An arginine on a loop of the target reached toward two acidic side chains of the starting binder and formed a salt bridge with each. The target was large ribosomal subunit protein uL30 from Methanosphaera stadtmanae, and the binder was a helical minibinder of 77 residues. Every structure and every change in binding described here was computed, and none was measured.

Target sequence: MYAIIRIRGRTGIKKNIADTLDMLNLTRISHAVVIPETPSYKGMLQKAKDYITWGEVSEDTFKLLVSERGRLPGNKRVTDEYVKENTDYDSVEALAVAIYNEETTLKDSGLKPLFRLNPPRKGYENTKKTFVEGGSLGYRSEEINELLEKMI

Starting binder: QSPNDVYDEMIEKGKIDPEELLRKTKKHFKASGGSEKVREQISDIADEAEDYAKFYPENGEEITAAAKELRELIENN

Folding the sequences together gives this model.
């Protein structure tokens, strides 16, 4: 499972890149989504690479992401009571594990298909360089988990 | 430019200017005639700015006050 964070805004963006970000539900800075690691999604990530960072999210980080930043319609927090009443699971944690294991989806569980995060406390690293170059952009493997935890 | 664009530009620059946020957002609200789309964006900005204020306590009181004023803007007009 990839987690993707949008880190650059819309200034000067080419339409085909903006359309790709819209298809990913990444319309605003500090929004995050999760996707399966398919060739189609990897192609979309490469197209939008100058505006996003991504990597392999861990189960533990994903559980935290859903419990702290998971939202229902009307921006209401997801609760254990909601999950028990509206899904086959007994808690937010159990639901998050089920989504991580591809047993269900955010959408099928009634959650919004994106996470609205806070910007990282000291801002992003250089937003004009890739992560490998010491900046913020592009693939960062398991380092995505540390960034997500700073933004929750 | 939209209200969301105003806020997102400040986030990208690494700081929220609460006076400028209010000024530009009120300008957009008036220009739209208080449209439902702009009201929704202002509501989202107010929620996000309150979360931001908790992370950055240096001017968090001013950011929180700005968020409250944005909510009052859409509630009273």
């Amino acid at each position: 499972m990839y987690a993707i964070i949008r880190i650059r805004g819309r200034t000067g963006i080419k339409k085909n890149i903006a359309d790709t970000l819209d298809m990913l539900n990444l319309t605003r800075i500090s929004h995050a989504v999760v996707i399966p690691e398919t060739p189609s999604y990897k192609g979309m990530l490469q197209k939008a690479k100058d505006y996003i960072t991504w990597g392999e999210v861990s189960e533990d980080t994903f559980k935290l992401l859903v419990s702290e930043r998971g939202r229902l319609p009307g921006n209401k927090r997801v609760t254990d009571e909601y999950v028990k009443e509206n899904t086959d699971y007994d808690s937010v944690e159990a639901l998050a594990v089920a989504i991580y294991n591809e047993e269900t989806t955010l959408k099928d569980s009634g959650l919004k298909p994106l996470f609205r995060l806070n910007p990282p406390r000291k801002g992003y690293e250089n937003t004009k360089k890739t992560f490998v170059e010491g900046g913020s952009l592009g693939y960062r493997s398991e380092e995505i988990n540390e960034l997500l935890e700073k933004m929750i | 430019q939209s209200p969301n664009d105003v806020y997102d530009e400040m986030i990208e620059k690494g700081k929220i200017d609460p006076e400028e946020l209010l000024r530009k957002t009120k300008k957009h609200f008036k220009a739209s005639g208080g449209s439902e789309k702009v009201r929704e964006q202002i509501s989202d900005i107010a929620d996000e700015a309150e979360d931001y204020a908790k992370f950055y306590p240096e001017n968090g009181e001013e950011i929180t006050a700005a968020a409250k004023e944005l909510r009052e803007l859409i509630e009273n007009n």

That arginine was the target's R116, and its partners were D44 and E48 on the binder's third helix. Binder acids also paired with target R10, R28 and R69, while the binder's I11 and Y52 rested against target P119. Each variant was built on the best design so far, the parent, and compared with it.

## Variant 1: N4L, K15D, K24L, F55D

Together, N4L, K15D, K24L and F55D weakened predicted binding. In the parent, N4 lay against target R28 and F55 against target N118, while neither lysine had a steady partner. The variant could not be placed reliably on the target, and no single substitution could be blamed.

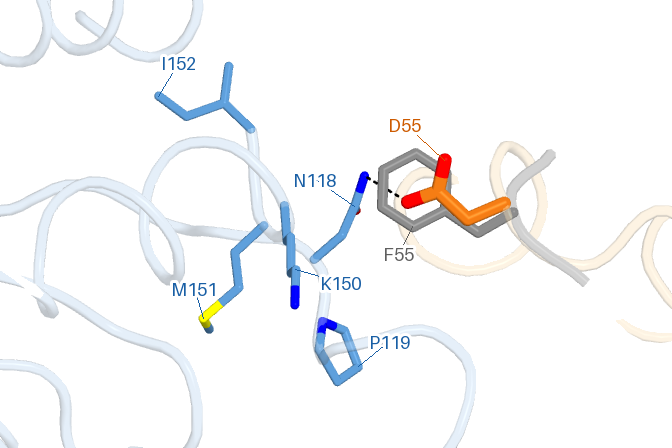
F55D near target N118, P119, M151 and I152, with the old side chain in gray, the new one in orange and target residues in blue. In every panel, a dashed line is a polar contact in that particular model; the description keeps to bonds found in a majority of the models.

## Variant 2: D5N, D44G, F55Y, Y56F

Predicted binding was weaker with D5N, D44G, F55Y and Y56F. The first two removed the acids that paired with target R10 and R116. The others altered the rings beside target N118 and P120, where Y56 had hydrogen-bonded to the backbone of P120 and R121. Lost polar contacts were a plausible cause, though the new pose was uncertain.

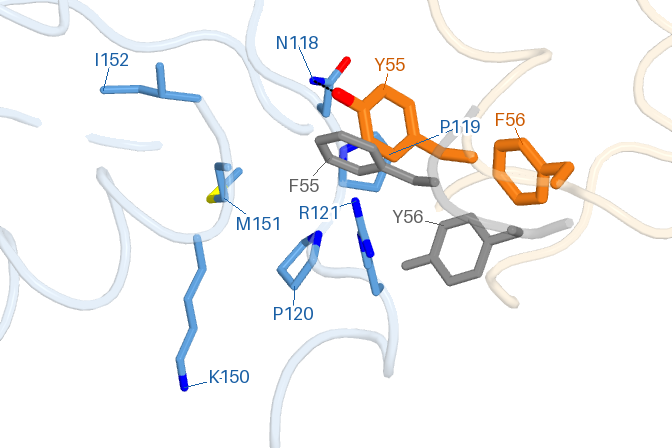
Y56F and F55Y beside target N118 to R121 and K150 to I152.

## Variant 3: S43D

S43D made predicted binding stronger. Neither serine nor aspartate held a steady target contact from this spot on helix 3, although extra negative charge may have suited so basic a surface. Elsewhere, the binder's Y52 gained a backbone hydrogen bond to target N118, and F55 settled against target M151 and I152. This variant became the parent.

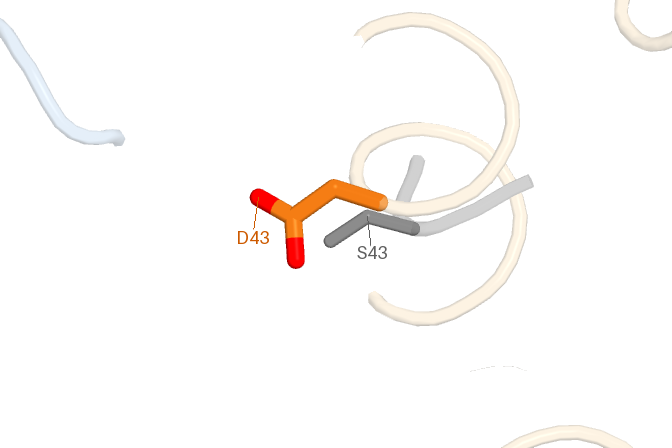
S43D, with no target residue close enough to be drawn.

## Variant 4: D51S

With D51S, predicted binding was much weaker. D51, on helix 3, had formed a salt bridge with target R69, which a neutral serine could not replace. No dependable pose emerged, suggesting that this parent relied on the charge pair.

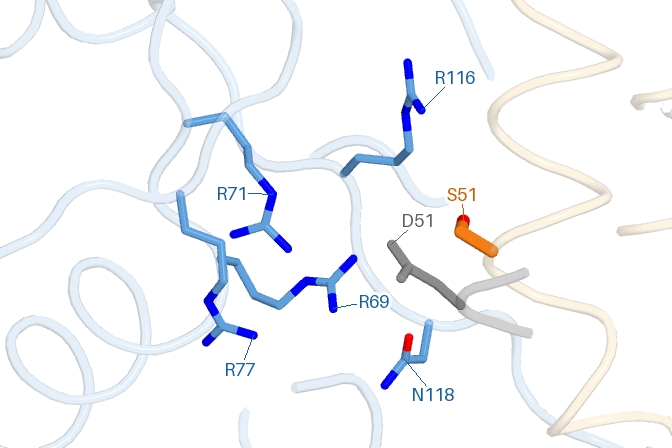
D51S among target R69, R71, R77, R116 and N118.

## Variant 5: D5M, E12K, D44T, D51Y

Combining D5M, E12K, D44T and D51Y gave far weaker predicted binding. D5 and D51 had paired with target R10 and R69, while E12 and D44 had hydrogen-bonded to the target's G9 backbone and N75. Removing four acids and adding a lysine probably eroded attraction to the site, and the binder's placement was left unclear.

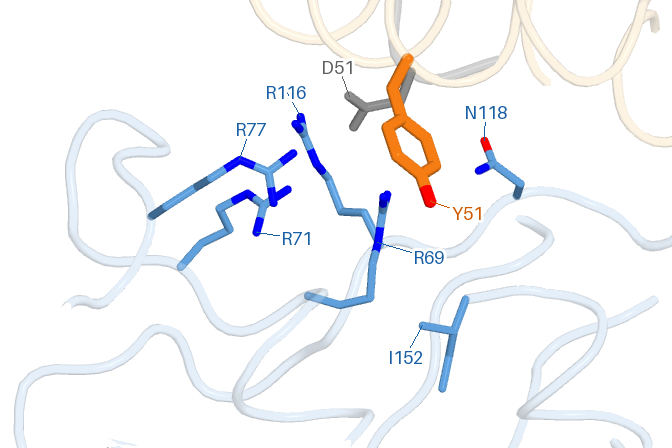
D51Y near target R69, R71 and N118, with the variant laid onto the parent's pose.

## Variant 6: N4Q, E12Q, D44E, D51L

N4Q, E12Q, D44E and D51L left predicted binding much weaker. The first three were chemically mild, but each changed a residue that had hydrogen-bonded to the target, at R28, G9 and N75 respectively. Leucine also could not keep the salt bridge to target R69. Without a trustworthy pose, the fate of the hydrogen bonds was unknown.

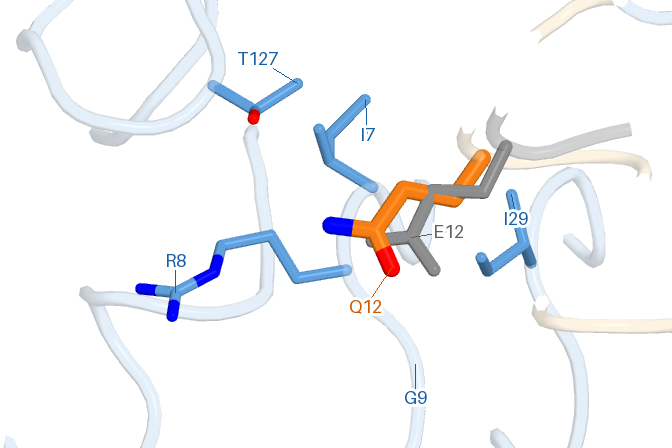
E12Q beside target R8, G9 and I29.

## Variant 7: N4A, T25I, D51S, F55K

Predicted binding grew stronger with N4A, T25I, D51S and F55K. A4 still touched target R28 but gave up a hydrogen bond, and I25 had no steady target contact. S51 only grazed target R69, R71 and N118. K55 kept the phenylalanine's contacts with target N118, M151 and I152 and added a hydrogen bond to the backbone of K150, as lysine's long chain and polar tip allow.

Other contacts shifted too: D43 gained a hydrogen bond to target N75 and D44 a salt bridge to target K112, while E12 and D47 each lost a hydrogen bond. D51S had been costly alone, so its companions apparently compensated for it or changed what the position needed. All four were carried forward.

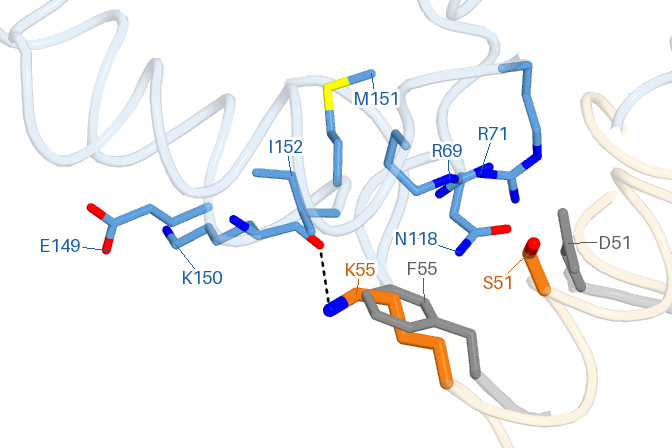
F55K and D51S with target R69, R71, N118 and E149 to I152.

## Variant 8: I11R

I11R, on helix 1, strengthened predicted binding. Like isoleucine, arginine leaned on target P119, but it also hydrogen-bonded to the target backbone at I29 and L117. Those bonds seemed to outweigh both the nearby positive charge of target R28 and the loss of Y52's contact with P119. Even a basic surface offers backbone carbonyls to a long donor. R11 was kept.

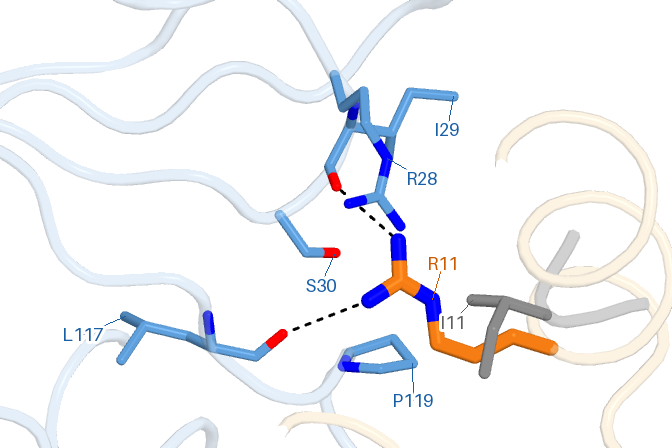
I11R among target R28, I29, L117 and P119.

## Variant 9: K24L

K24L left predicted binding about the same. Neither side chain at this helix 2 position engaged the target steadily, and the parent was retained.

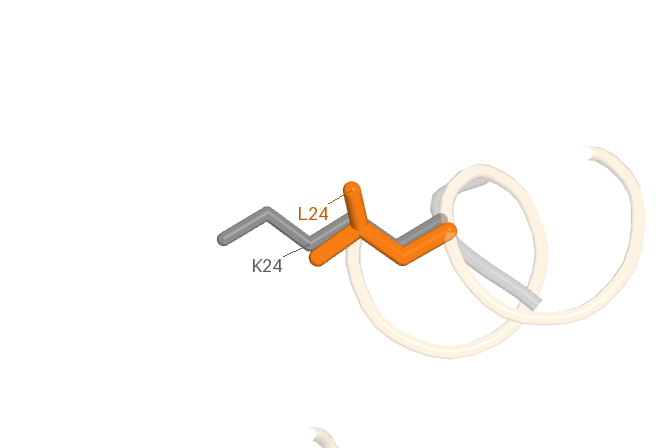
K24L, with no target residue near enough to appear.

## Variant 10: E12L, K13E, H28M, D44E

The set E12L, K13E, H28M and D44E produced weaker predicted binding. L12 kept the contact with target I29 and added P119, while binder positions 13 and 28 had no steady partners. D44 had hydrogen-bonded to target N75 and formed salt bridges with K112 and R116, but E44 merely rested against R116. Y52 also lost its bond to target N118. The longer acid may have fitted poorly, though it was not tested alone.

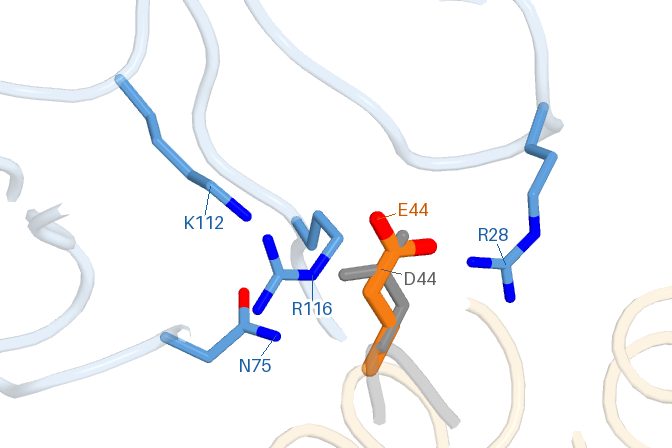
D44E with target R28, N75, K112 and R116.

## Variant 11: D47E, E48K, S51N, Y52V

Predicted binding was far weaker after D47E, E48K, S51N and Y52V, all on helix 3. D47 had paired with target R71 and R116, and E48 with R28 and R116. S51 and Y52 had hydrogen-bonded to target R71 and N118. A lysine between two arginines was a likely liability, but there was no reliable pose to check.

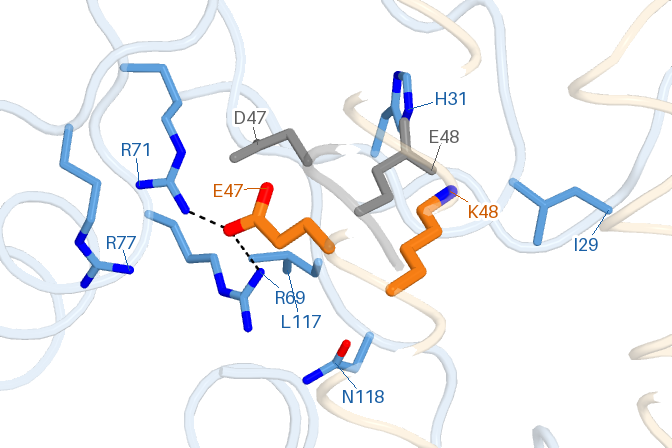
D47E and E48K near target H31, R69, R71 and N118.

## Variant 12: R11H

R11H alone made predicted binding much weaker. Histidine is shorter than arginine and has fewer hydrogen-bond donors, so it probably could not span the target backbone at I29 and L117. The binder no longer had a well-defined placement.

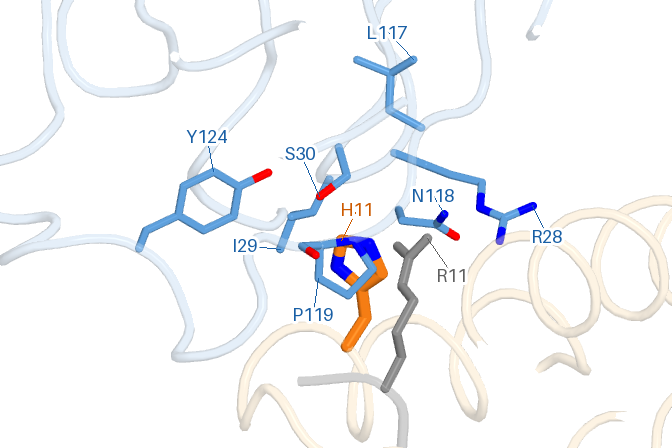
R11H beside target R28, I29, L117 and P119.

## Variant 13: R11S, E12D, E48D, Y52Q

With R11S, E12D, E48D and Y52Q, predicted binding weakened sharply. All four side chains shrank, and the pose became uncertain. Serine presumably fell short of R11's backbone partners, and D48 may have struggled to reach both target R28 and R116. E12's contact with target I29 and Y52's with N118 were also at stake.

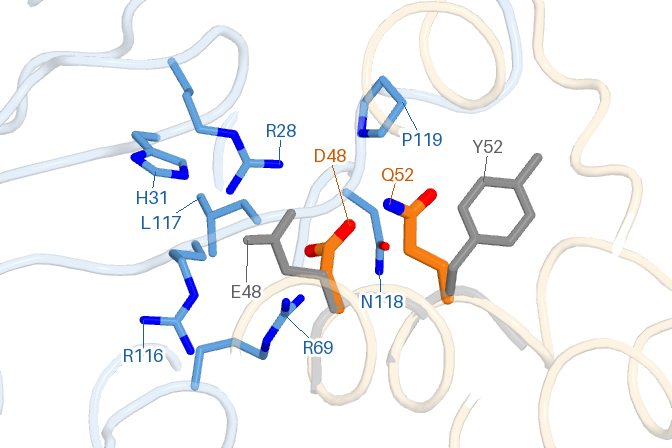
E48D and Y52Q near target R28, R116, N118 and P119, with the variant laid onto the parent's pose.

## Variant 14: K24L, H28M, G34Y, K37E

K24L, H28M, G34Y and K37E yielded stronger predicted binding. These positions, running from helix 2 through a loop into helix 3, had no steady target contacts before or after, so direct contacts did not explain the gain. An effect on the binder's fold or overall charge was possible. All four passed into the new parent.

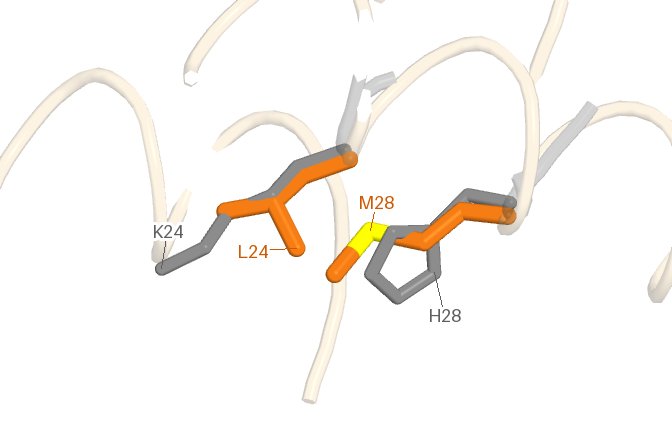
K24L and H28M, with no target residue within drawing range.

## Variant 15: D43L, D44T, D47E, A65E

D43L, D44T, D47E and A65E resulted in much weaker predicted binding. All three aspartates had contacted target N75, and D44 and D47 between them had paired with target R71, K112 and R116. A65, on helix 4, had no steady partner. Disrupting the acidic cluster was the likeliest cause, although the complex could not be modelled with confidence.

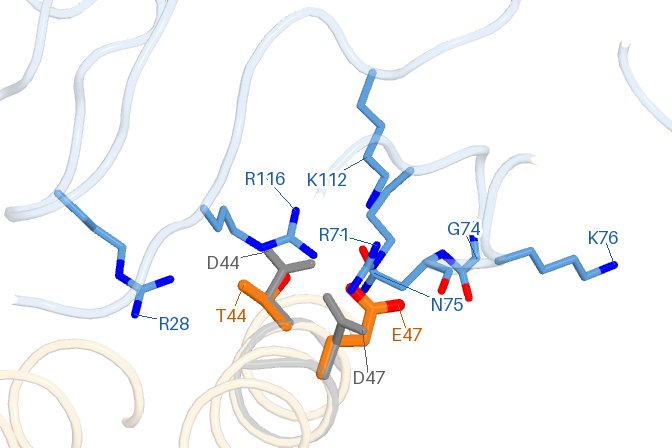
D44T and D47E near target R71, N75, K112 and R116, with the variant laid onto the parent's pose.

## Variant 16: R11Y, E12A, D47Y, S51M

For R11Y, E12A, D47Y and S51M, predicted binding was far weaker. The binder adopted a different pose. Y11 lay against target N118, P119 and R121 without arginine's hydrogen bonds, and A12 left target I29 and S30 for a backbone bond with K122. Y47 met target R77 in place of the salt bridges to R71 and R116, and M51 lost the bond to target N118. The new contacts apparently did not make up for the old.

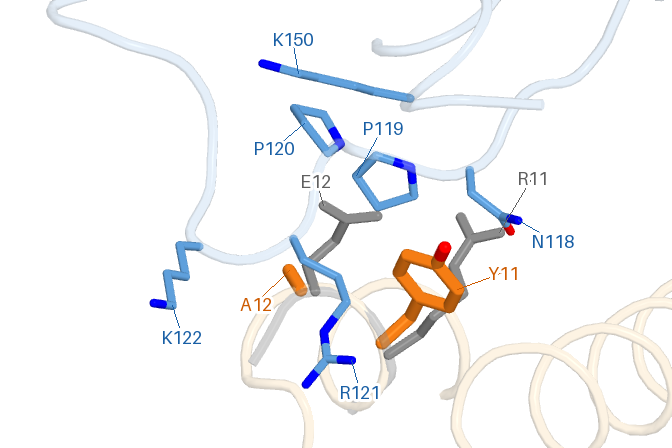
R11Y and E12A beside target N118 to K122, with the old binder laid onto the new pose.

## The resulting design

Variant 14 was the best overall, with far stronger predicted binding than the start. It carried N4A, I11R, K24L, T25I, H28M, G34Y, K37E, S43D, D51S and F55K.

Final binder: QSPADVYDEMREKGKIDPEELLRLIKKMFKASGYSEEVREQIDDIADEAESYAKKYPENGEEITAAAKELRELIENN

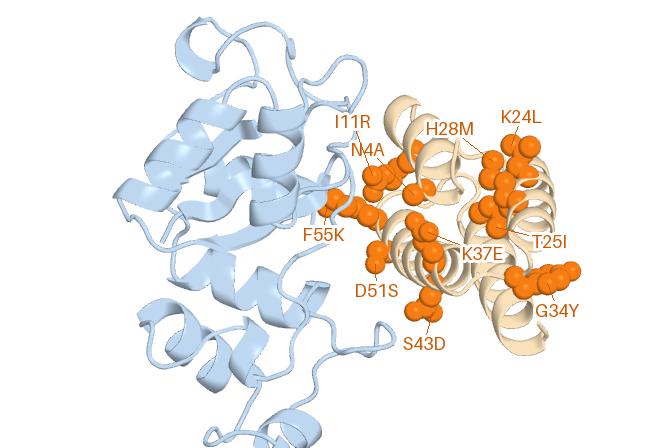
The final complex, with the target in pale blue, the binder in pale orange and side chains that differ from the start as orange spheres.

## What this target wants from a binder

The predictions favored an acidic face on helix 3, with aspartates at 43, 44 and 47 and glutamate at 48. Together these engaged target R28, R71, N75, K112 and especially R116, which paired with three of them. On helix 1, D8 added another salt bridge to target R28.

They also favored long side chains that could hydrogen-bond to the target's backbone. Arginine at binder position 11 was the clearest case, outperforming both isoleucine and histidine. K55, which arrived in a group, and the original Y56 played similar roles, while Y52 supplied a ring against target P119.

The predictions argued against removing or reversing several interface acids, and against shortening R11. Even swaps between aspartate and glutamate appeared only in variants with weaker predicted binding, though always alongside other substitutions. Position 51 depended on context: serine was very costly alone, yet belonged to the best design.